Antibody Fv variants against bacterial holo-[acyl-carrier-protein] synthase

The target is bacterial holo-[acyl-carrier-protein] synthase: MIIGTGIDLVDIPRFERTLERTPRLLQRLFAPSERTLRLASLAARYAAKEALIKALGGSDGVHWTEIEIASEPSGRPVFVLSGSTAAVVAERGITSLHLSMSHDAGLATAFVVAEGAPL

The starting Fv, with each chain numbered sequentially: VH: QVQLVQSGAEVKKPGASVKVSCKASGYTFTDYFMNWVRQAPRQGLEWMGMIYAGSGITRYAQKFKDRVTMTRDTSTSTVYMELSSLRSEDTAVYYCARDPYTVNPNSKDYWGQGTLVTVSS VL: DIVMTQTPLSLSVTPGQPASISCRSSESSLYSSVSLYLYWYLHKPGQPPQLLIYLISRRYSGVPDRFSGSGSGTDFTLKISRVEAEDVGVYYCMQATFVSATFGGGTKVEIK

In silico complex, binder last:
């Protein structure tokens, strides 16, 4: 059963300017493993984290650095969650998160489907 | 240094309950899930469930959901696993294990020393 | 619940030779409605289990590079490029979601 969905779209040049003018924003938004990625990949992950928050219906108990986007050997992106963010996902009865990401023409986007059984 | 120290071995009769404790030290207790895993003699590892130490939210394996209760006490950094209606097939070593997932990529996977529970008539 | 099937049940290996252990999930990670993560553990008698591989192919801190994990979908493999005496024990795959985990039945690795 679908518990929630979320989508987000990011203007990559604007995202770059935001990172440049906001000290330590990279460290506040991204897990250590993510911080060396190329700009387009960072923008797509930002979109993915926003889309996840929308799929959860809010940000209470969600911490951005607890959301890592990793790749399976096939290249498929997956969420790796920890801490209070993983607890929020569990509390919502979510058993599966599906993620798709893309970037083209100066934009990054992500789409999230949360599945599970309602409590 | 992270340590998980479990309570001592127990002998129980069928139909009784057992409550095993796992005291954590050396890290921020409320930031992690704690798992419970058991191994019966000559059997494989079996996941029983988990608890998030921060909120107390629990998830249990279907096999145990009607008999297991996991709790925690944040003031003592201790998690508890209680298994009721014990049967002889519940004879096993019971482990607590901290979830290796965290924002720190260098976090280690830590396990308690194990607690033998023997159920015999 | 997800069922994890390991093969072989036991493996006797000459020191210095390679070993390969297979794990099959009852649900595909490519087409599954659950987020599935795969781990490999080594369990030696008298010790708690040790994590070797997480997220299918990532080696845990301090694990020798002779251990490697691979796979996708329902089929996953742990390889040991050169088995050493310290590698003796029972190997388990484990698949997890946000709400559950399941161990495979185990594969005993012995030297001979």
């Amino acid at each position: 059963m679908i518990i929630g969905t979320g989508i987000d779209l990011v203007d990559i040049p604007r995202f770059e300017r935001t990172l440049e003018r906001t000290p330590r924003l990279l460290q506040r938004l991204f897990a250590p493993s993510e911080r060396t990625l190329r700009l387009a990949s960072l923008a797509a992950r930002y979109a993915a984290k926003e889309a996840l928050i929308k799929a959860l219906g809010g940000s209470d108990g969600v911490h951005w650095t607890e959301i890592e986007i990793a790749s399976e050997p096939s290249g498929r992106p997956v969420f790796v969650l920890s801490g209070s963010t993983a607890a929020v996902v569990a509390e919502r009865g979510i058993t599966s998160l599906h993620l798709s990401m893309s970037h083209d023409a100066g934009l990054a986007t992500a789409f999230v489907v949360a599945e599970g059984a309602p409590l | 240094q992270v340590q998980l120290v479990q309570s001592g071995a127990e002998v129980k009769k069928p139909g009784a309950s057992v409550k095993v404790s796992c005291k954590a030290s050396g890290y921020t207790f409320t930031d992690y899930f704690m798992n419970w895993v058991r191994q019966a003699p000559r059997q494989g590892l079996e996941w029983m469930g988990m608890i998030y130490a921060g909120s107390g939210i629990t998830r249990y394996a279907q096999k145990f959901k009607d008999r297991v209760t996991m709790t925690r006490d944040t003031s003592t950094s201790t998690v508890y696993m209680e298994l009721s209606s014990l049967r002889s097939e519940d004879t096993a070593v019971y482990y607590c294990a901290r979830d290796p997932y965290t924002v720190n990529p260098n976090s280690k996977d830590y396990w308690g020393q194990g607690t033998l529970v023997t159920v015999s008539s | 619940d997800i069922v994890m099937t390991q093969t072989p049940l036991s493996l006797s290996v000459t020191p210095g030779q390679p070993a390969s252990i297979s794990c099959r999930s009852s649900e595909s990670s490519l087409y599954s409605s659950v987020s599935l993560y795969l781990y490999w553990y080594l369990h030696k008698p008298g010790q708690p289990p040790q994590l070797l591989i997480y997220l299918i192919s990532r080696r845990y801190s301090g694990v020798p590079d002779r251990f490697s994990g691979s796979g996708s979908g329902t089929d996953f493999t742990l390889k040991i490029s050169r088995v050493e005496a310290e590698d003796v024990g029972v190997y388990y795959c484990m698949q997890a979601t946000f709400v559950s985990a399941t161990f495979g039945g185990g594969t005993k690795v012995e030297i001979k």

Every structure and outcome here is a computed prediction, and none has been tested at the bench.

Round 1 makes heavy V103→T / light V99→T, and the result is a predicted gain. In CDR-H3, the valine only grazes target T65, E66 and S82, whereas the threonine rests against target E68 and V80. Threonine keeps valine's branched shape but trades a methyl for a hydroxyl, which plausibly suits this partly polar patch. In CDR-L3, light 99 gives up its packing on target T95 and just brushes target I94. The contacts point toward the heavy edit, but neither is tested alone. Both enter the parent sequence, the best design so far, on which the next edits are made.

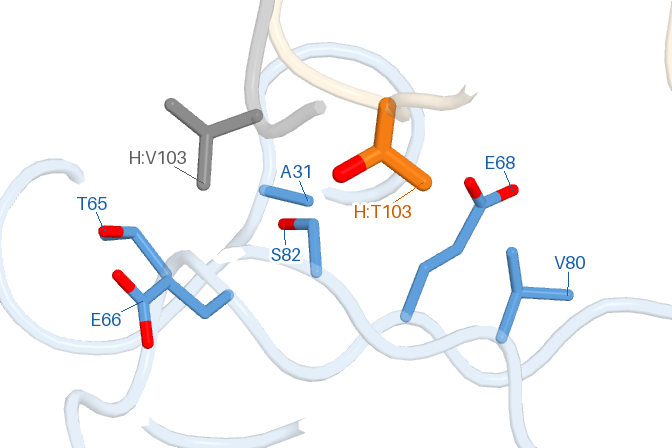
Heavy V103→T near target T65, E66, E68, V80 and S82, with the old side chain in gray, the new one in orange and target residues in blue. Dashes in these pictures mark polar contacts in a single prediction; only those that persist from model to model count as bonds in the text.

Round 2 tries heavy R59→W / light R58→L, which is inferior by the score. In the parent sequence, heavy R59 in CDR-H2 hydrogen bonds to the backbone of target A90, and light R58 in CDR-L2 forms a salt bridge with target E68. Leucine cannot pair with a carboxylate, and tryptophan lacks arginine's flexible reach. The variant has no reliable placement on the target, so blaming either lost interaction is an inference. Both arginines stay.

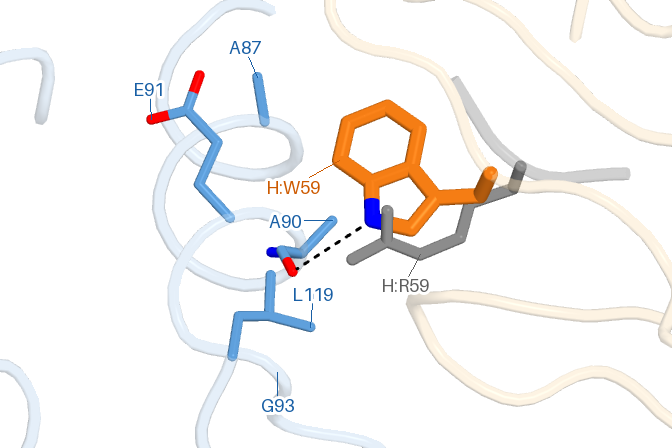
Heavy R59→W with target A87, A90, E91 and G93.

With heavy Y52→Q / light L36→W, round 3 is expected to give a much weaker binder. Heavy Y52 in CDR-H2 lies across target G83, S84 and A87 and hydrogen bonds to the S84 backbone. Light L36 in CDR-L1 sits against target E72 and V78. The modelled complex is too uncertain to show new contacts, but glutamine removes a flat ring that suits such small target residues, and tryptophan may fit poorly in the leucine's place. Neither edit is kept.

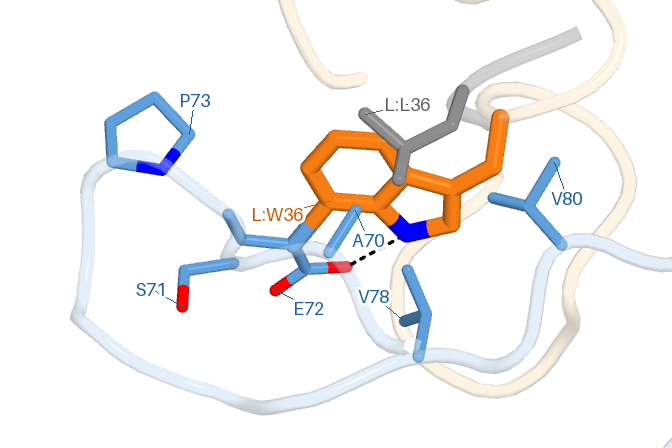
Light L36→W beside target A70, S71, E72, P73, V78 and V80.

Round 4 combines heavy Y101→Q / heavy T102→D / light R58→Q, for a large predicted loss. In CDR-H3, heavy Y101 leans on target S82, which heavy T102 hardly reaches. Glutamine at light 58 removes the charge that pairs with target E68, while the aspartate adds negative charge to a loop that already lies near target glutamates. Either could hurt, but with three edits and no dependable binding geometry, the cause stays open. The parent sequence is unchanged.

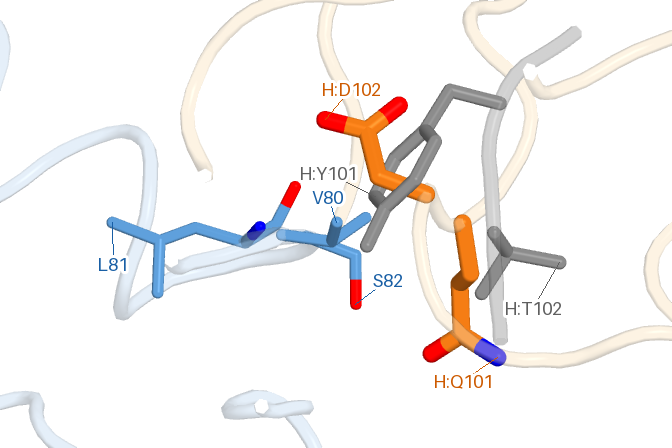
Heavy Y101→Q / heavy T102→D laid onto the parent sequence's pose, with target V80, L81 and S82.

Heavy F33→P / heavy Y52→G / light L36→I make up round 5, and the variant is far inferior by the score. Heavy F33 in CDR-H1 covers target A86 and A87, next to the patch under heavy Y52. Proline and glycine strip both rings from this target helix and may also reshape the loops. The isoleucine is a milder change to the residue facing target E72 and V78. Lost aromatic packing is a reasonable guess, though the variant cannot be positioned with confidence. All three edits are dropped.

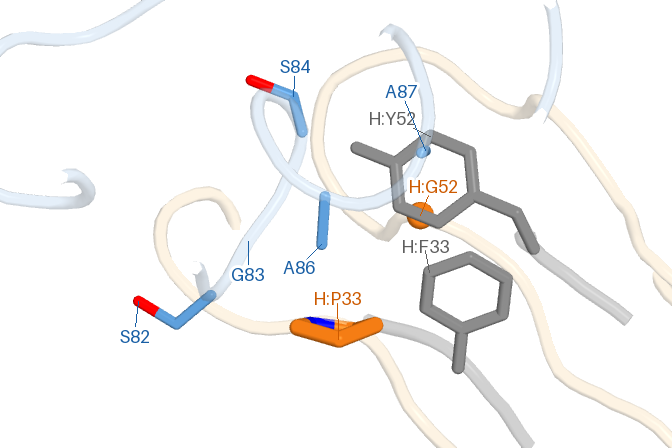
Heavy F33→P / heavy Y52→G with target S82, G83, S84, A86 and A87.

Round 6 brings heavy I57→V / heavy Y101→Q / light V34→P and a large predicted gain. In CDR-H2, heavy I57 packs only against target E91, while the shorter valine meets target A87, A90 and E91, perhaps by letting the loop settle closer to the helix. In CDR-L1, light V34 skims target T95, but the proline rests on target V78 and may stiffen its loop. Heavy Q101 keeps the tyrosine's contact with target S82. Elsewhere, heavy R59 gains packing on target A90, and light T99 on target T95.

No single edit can take the credit, and all three join the parent sequence. Heavy Y101→Q is evidently tolerable here, which shifts suspicion for round 4 toward the other two edits.

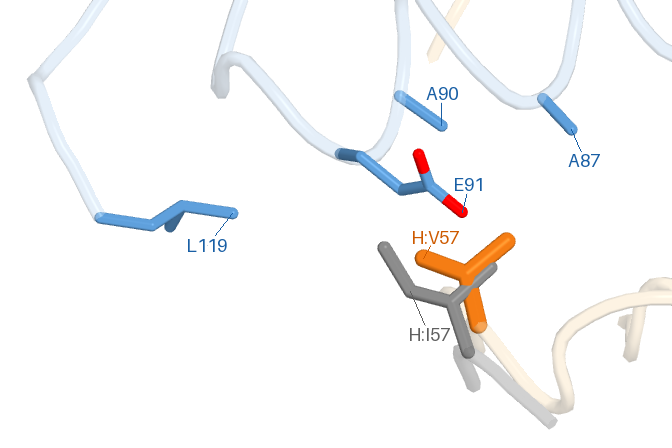
Heavy I57→V facing target A87, A90 and E91.

In round 7, heavy P105→W / light Y31→R / light R58→D produces a large predicted loss. Heavy P105 in CDR-H3 sits against target P32, and light Y31 in CDR-L1 makes only glancing contact with target H98. Aspartate at light 58 would turn the salt bridge with target E68 into a meeting of like charges, and tryptophan replaces a compact, rigid proline with much more bulk. No trustworthy pose emerges to separate these possibilities, and the edits are discarded.

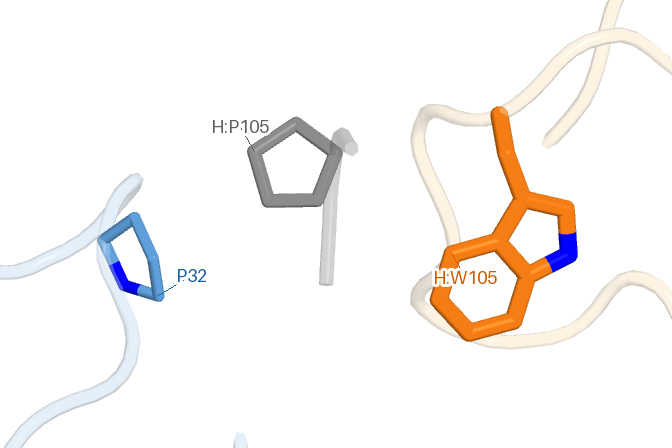
Heavy P105→W laid onto the parent sequence's pose, next to target P32.

Round 8 changes CDR-L2 with light I56→V / light R58→S, and this Fv is expected to be a much weaker binder. Light I56 had packed against target P73 and light R58 had paired with target E68, but neither shorter replacement holds a consistent contact. Heavy V57 also loses target A90 and light L36 loses target E72, although heavy T103 picks up target E68. The loop seems to need reach as well as charge. Every variant replacing light R58 has fared worse, though always alongside other edits. The parent sequence stands.

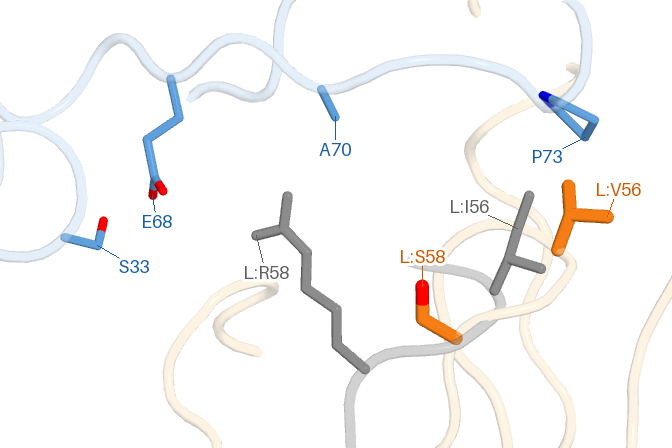
Light I56→V / light R58→S with target S33, E68, A70 and P73.

Round 9, heavy Y52→S / light S35→Y, comes out far inferior by the score. Serine keeps a hydroxyl at heavy 52 but cannot span target G83, S84 and A87 as the ring does. Light S35 in CDR-L1 hydrogen bonds to target E72 through both backbone and side chain, a close arrangement that tyrosine could disrupt. Where the variant would sit is unclear, so either edit may be responsible, and neither is retained.

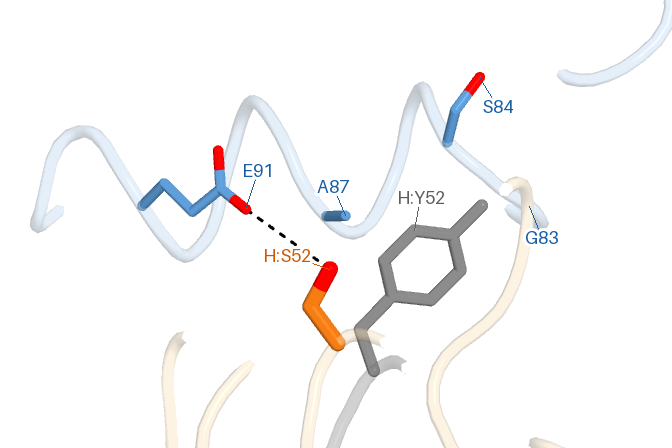
Heavy Y52→S near target G83, S84, A87 and E91.

For round 10 the edits are heavy V57→F / light L36→Y / light I56→E, giving a predicted loss. The phenylalanine still meets target A90 and E91 but misses A87, and neighbouring heavy R59 loses both its hydrogen bond and its packing at target A90, as if crowded out. Light L36 had lain against target A70, S71, E72 and V78, whereas the tyrosine only brushes target S96. The glutamate scarcely reaches target P73, a nonpolar ring with little to offer a charge.

Light S35 also trades a hydrogen bond to target E72 for one to the target L97 backbone, while light F98 gains target I94 and light T99 gains target A90. These additions apparently do not compensate, and the edits are set aside.

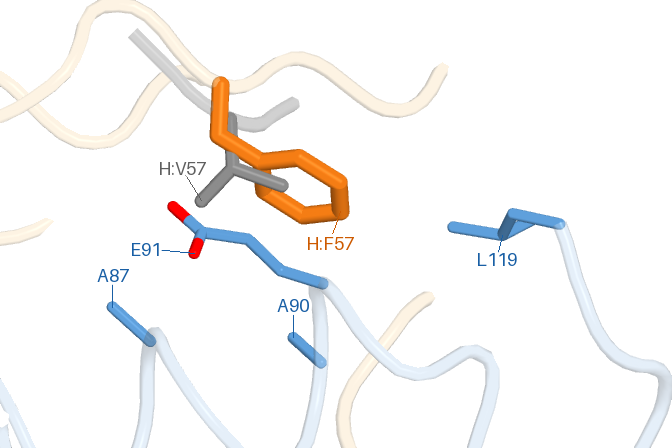
Heavy V57→F facing target A87, A90 and E91.

Round 11 tests heavy T103→S / light L36→I and is about level with the parent sequence by the score. The serine keeps threonine's hydrogen bond to target S82 but loses the packing on target V80. The isoleucine holds target V78 and lets go of A70, S71 and E72. This suggests that the hydroxyl and the V78 contact matter most at these positions, although opposing effects could be cancelling. The parent sequence keeps threonine and leucine.

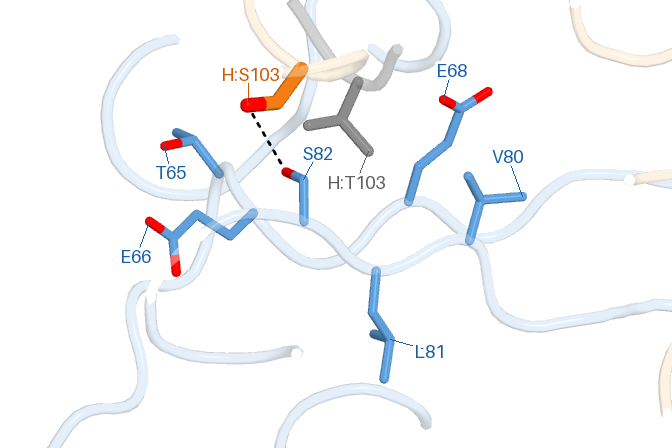
Heavy T103→S among target T65, E66, E68, V80 and S82.

Light S29→M / light L36→S, in round 12, yields what is expected to be a much weaker binder. Light S29 in CDR-L1 makes a backbone hydrogen bond to target R76, which methionine could in principle keep unless it shifts the loop. Serine at light 36 removes the aliphatic surface that both leucine and isoleucine offer target V78. That is a plausible cause, but the predicted placement is too unsure to confirm it. Neither edit carries forward.

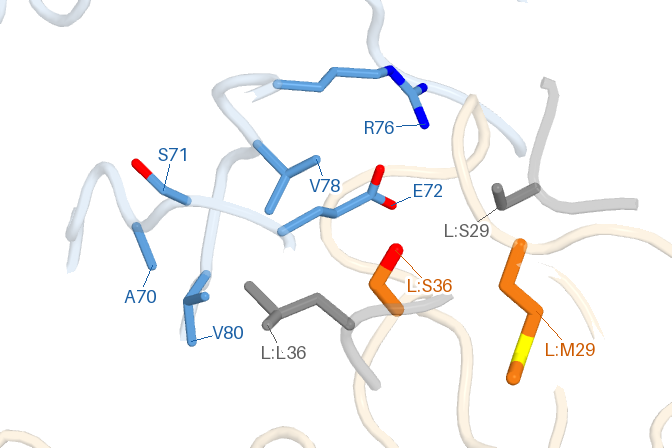
Light S29→M / light L36→S laid onto the parent sequence's pose, with target A70, S71, E72, R76 and V78.

Round 13 pairs heavy F33→Y / heavy R59→K, and a large predicted loss follows. The tyrosine adds a hydroxyl to a ring lying on target A86 and A87, whose methyl groups cannot hydrogen bond. Lysine keeps the charge at heavy 59 but is shorter than arginine and lacks its flat guanidinium, so it may not engage target A90 in the same way. Without a credible pose these remain inferences, but even conservative swaps can be costly. Both are left out.

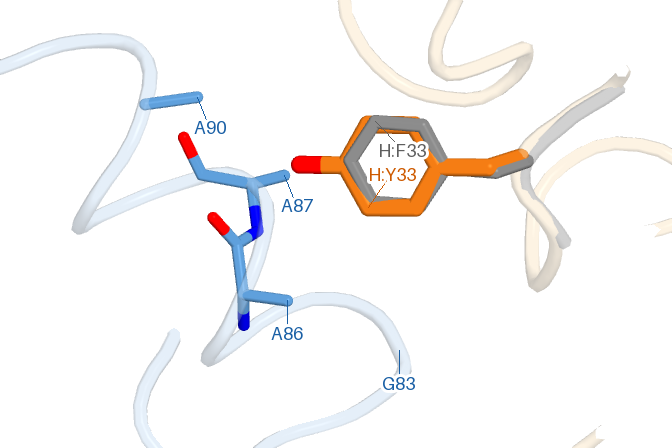
Heavy F33→Y laid onto the parent sequence's pose, with target G83, A86, A87 and A90.

Round 14 makes light I56→L / light F98→Y, which is superior by the score. Leucine preserves the packing on target P73. In CDR-L3, the tyrosine stays against target T95, S96 and L97, gives up target V89, and adds a hydrogen bond to the backbone of target F79. Light L36 loses its contact with target E72. A hydroxyl that finds a backbone partner is an attractive explanation, though the leucine may contribute too. Both edits are kept.

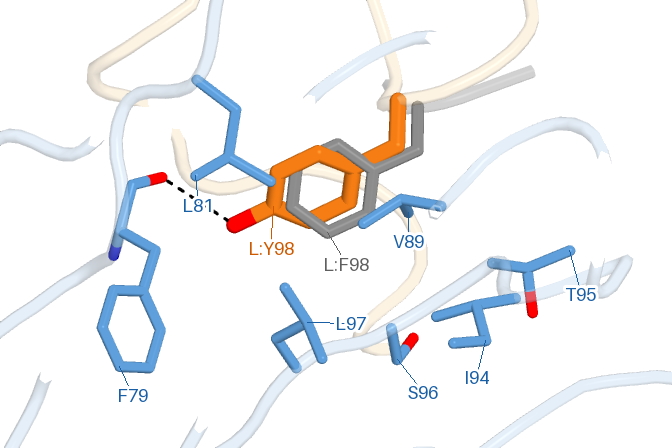
Light F98→Y with target F79, V89, T95, S96 and L97.

The round 14 variant is the best overall and is expected to be a much stronger binder than the starting Fv. It carries heavy I57→V / Y101→Q / V103→T and light V34→P / I56→L / F98→Y / V99→T.

Its sequence is: VH: QVQLVQSGAEVKKPGASVKVSCKASGYTFTDYFMNWVRQAPRQGLEWMGMIYAGSGVTRYAQKFKDRVTMTRDTSTSTVYMELSSLRSEDTAVYYCARDPQTTNPNSKDYWGQGTLVTVSS VL: DIVMTQTPLSLSVTPGQPASISCRSSESSLYSSPSLYLYWYLHKPGQPPQLLIYLLSRRYSGVPDRFSGSGSGTDFTLKISRVEAEDVGVYYCMQATYTSATFGGGTKVEIK

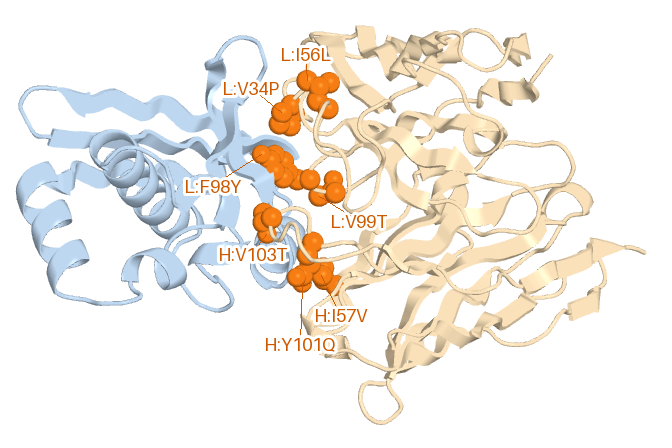
The whole final complex, with the target in pale blue, the binder in pale orange and side chains that differ from the start as orange spheres.

On the heavy chain, the predictions favor aromatic rings over the small residues of target G83 to A87, supplied by F33 and Y52. Further along that helix they favor a compact valine at heavy 57, with heavy S55 hydrogen bonding to target E91 and heavy R59 to the target A90 backbone. Heavy 103 suits a small hydroxyl side chain that can reach target S82.

On the light chain, they favor R58 opposite target E68, leucine or isoleucine at 56 against target P73, and P34 plus leucine or isoleucine at 36 against target V78. Light S35 hydrogen bonds to target E72, and light Y37 and Y98 both engage the target F79 backbone.

The predictions argue against replacing either arginine, removing the heavy 52 ring, altering heavy F33, placing large rings at heavy 57 or light 35 and 36, and making light 36 or 56 small or polar. Because every round changes several residues at once, each of these preferences is inferred from combinations.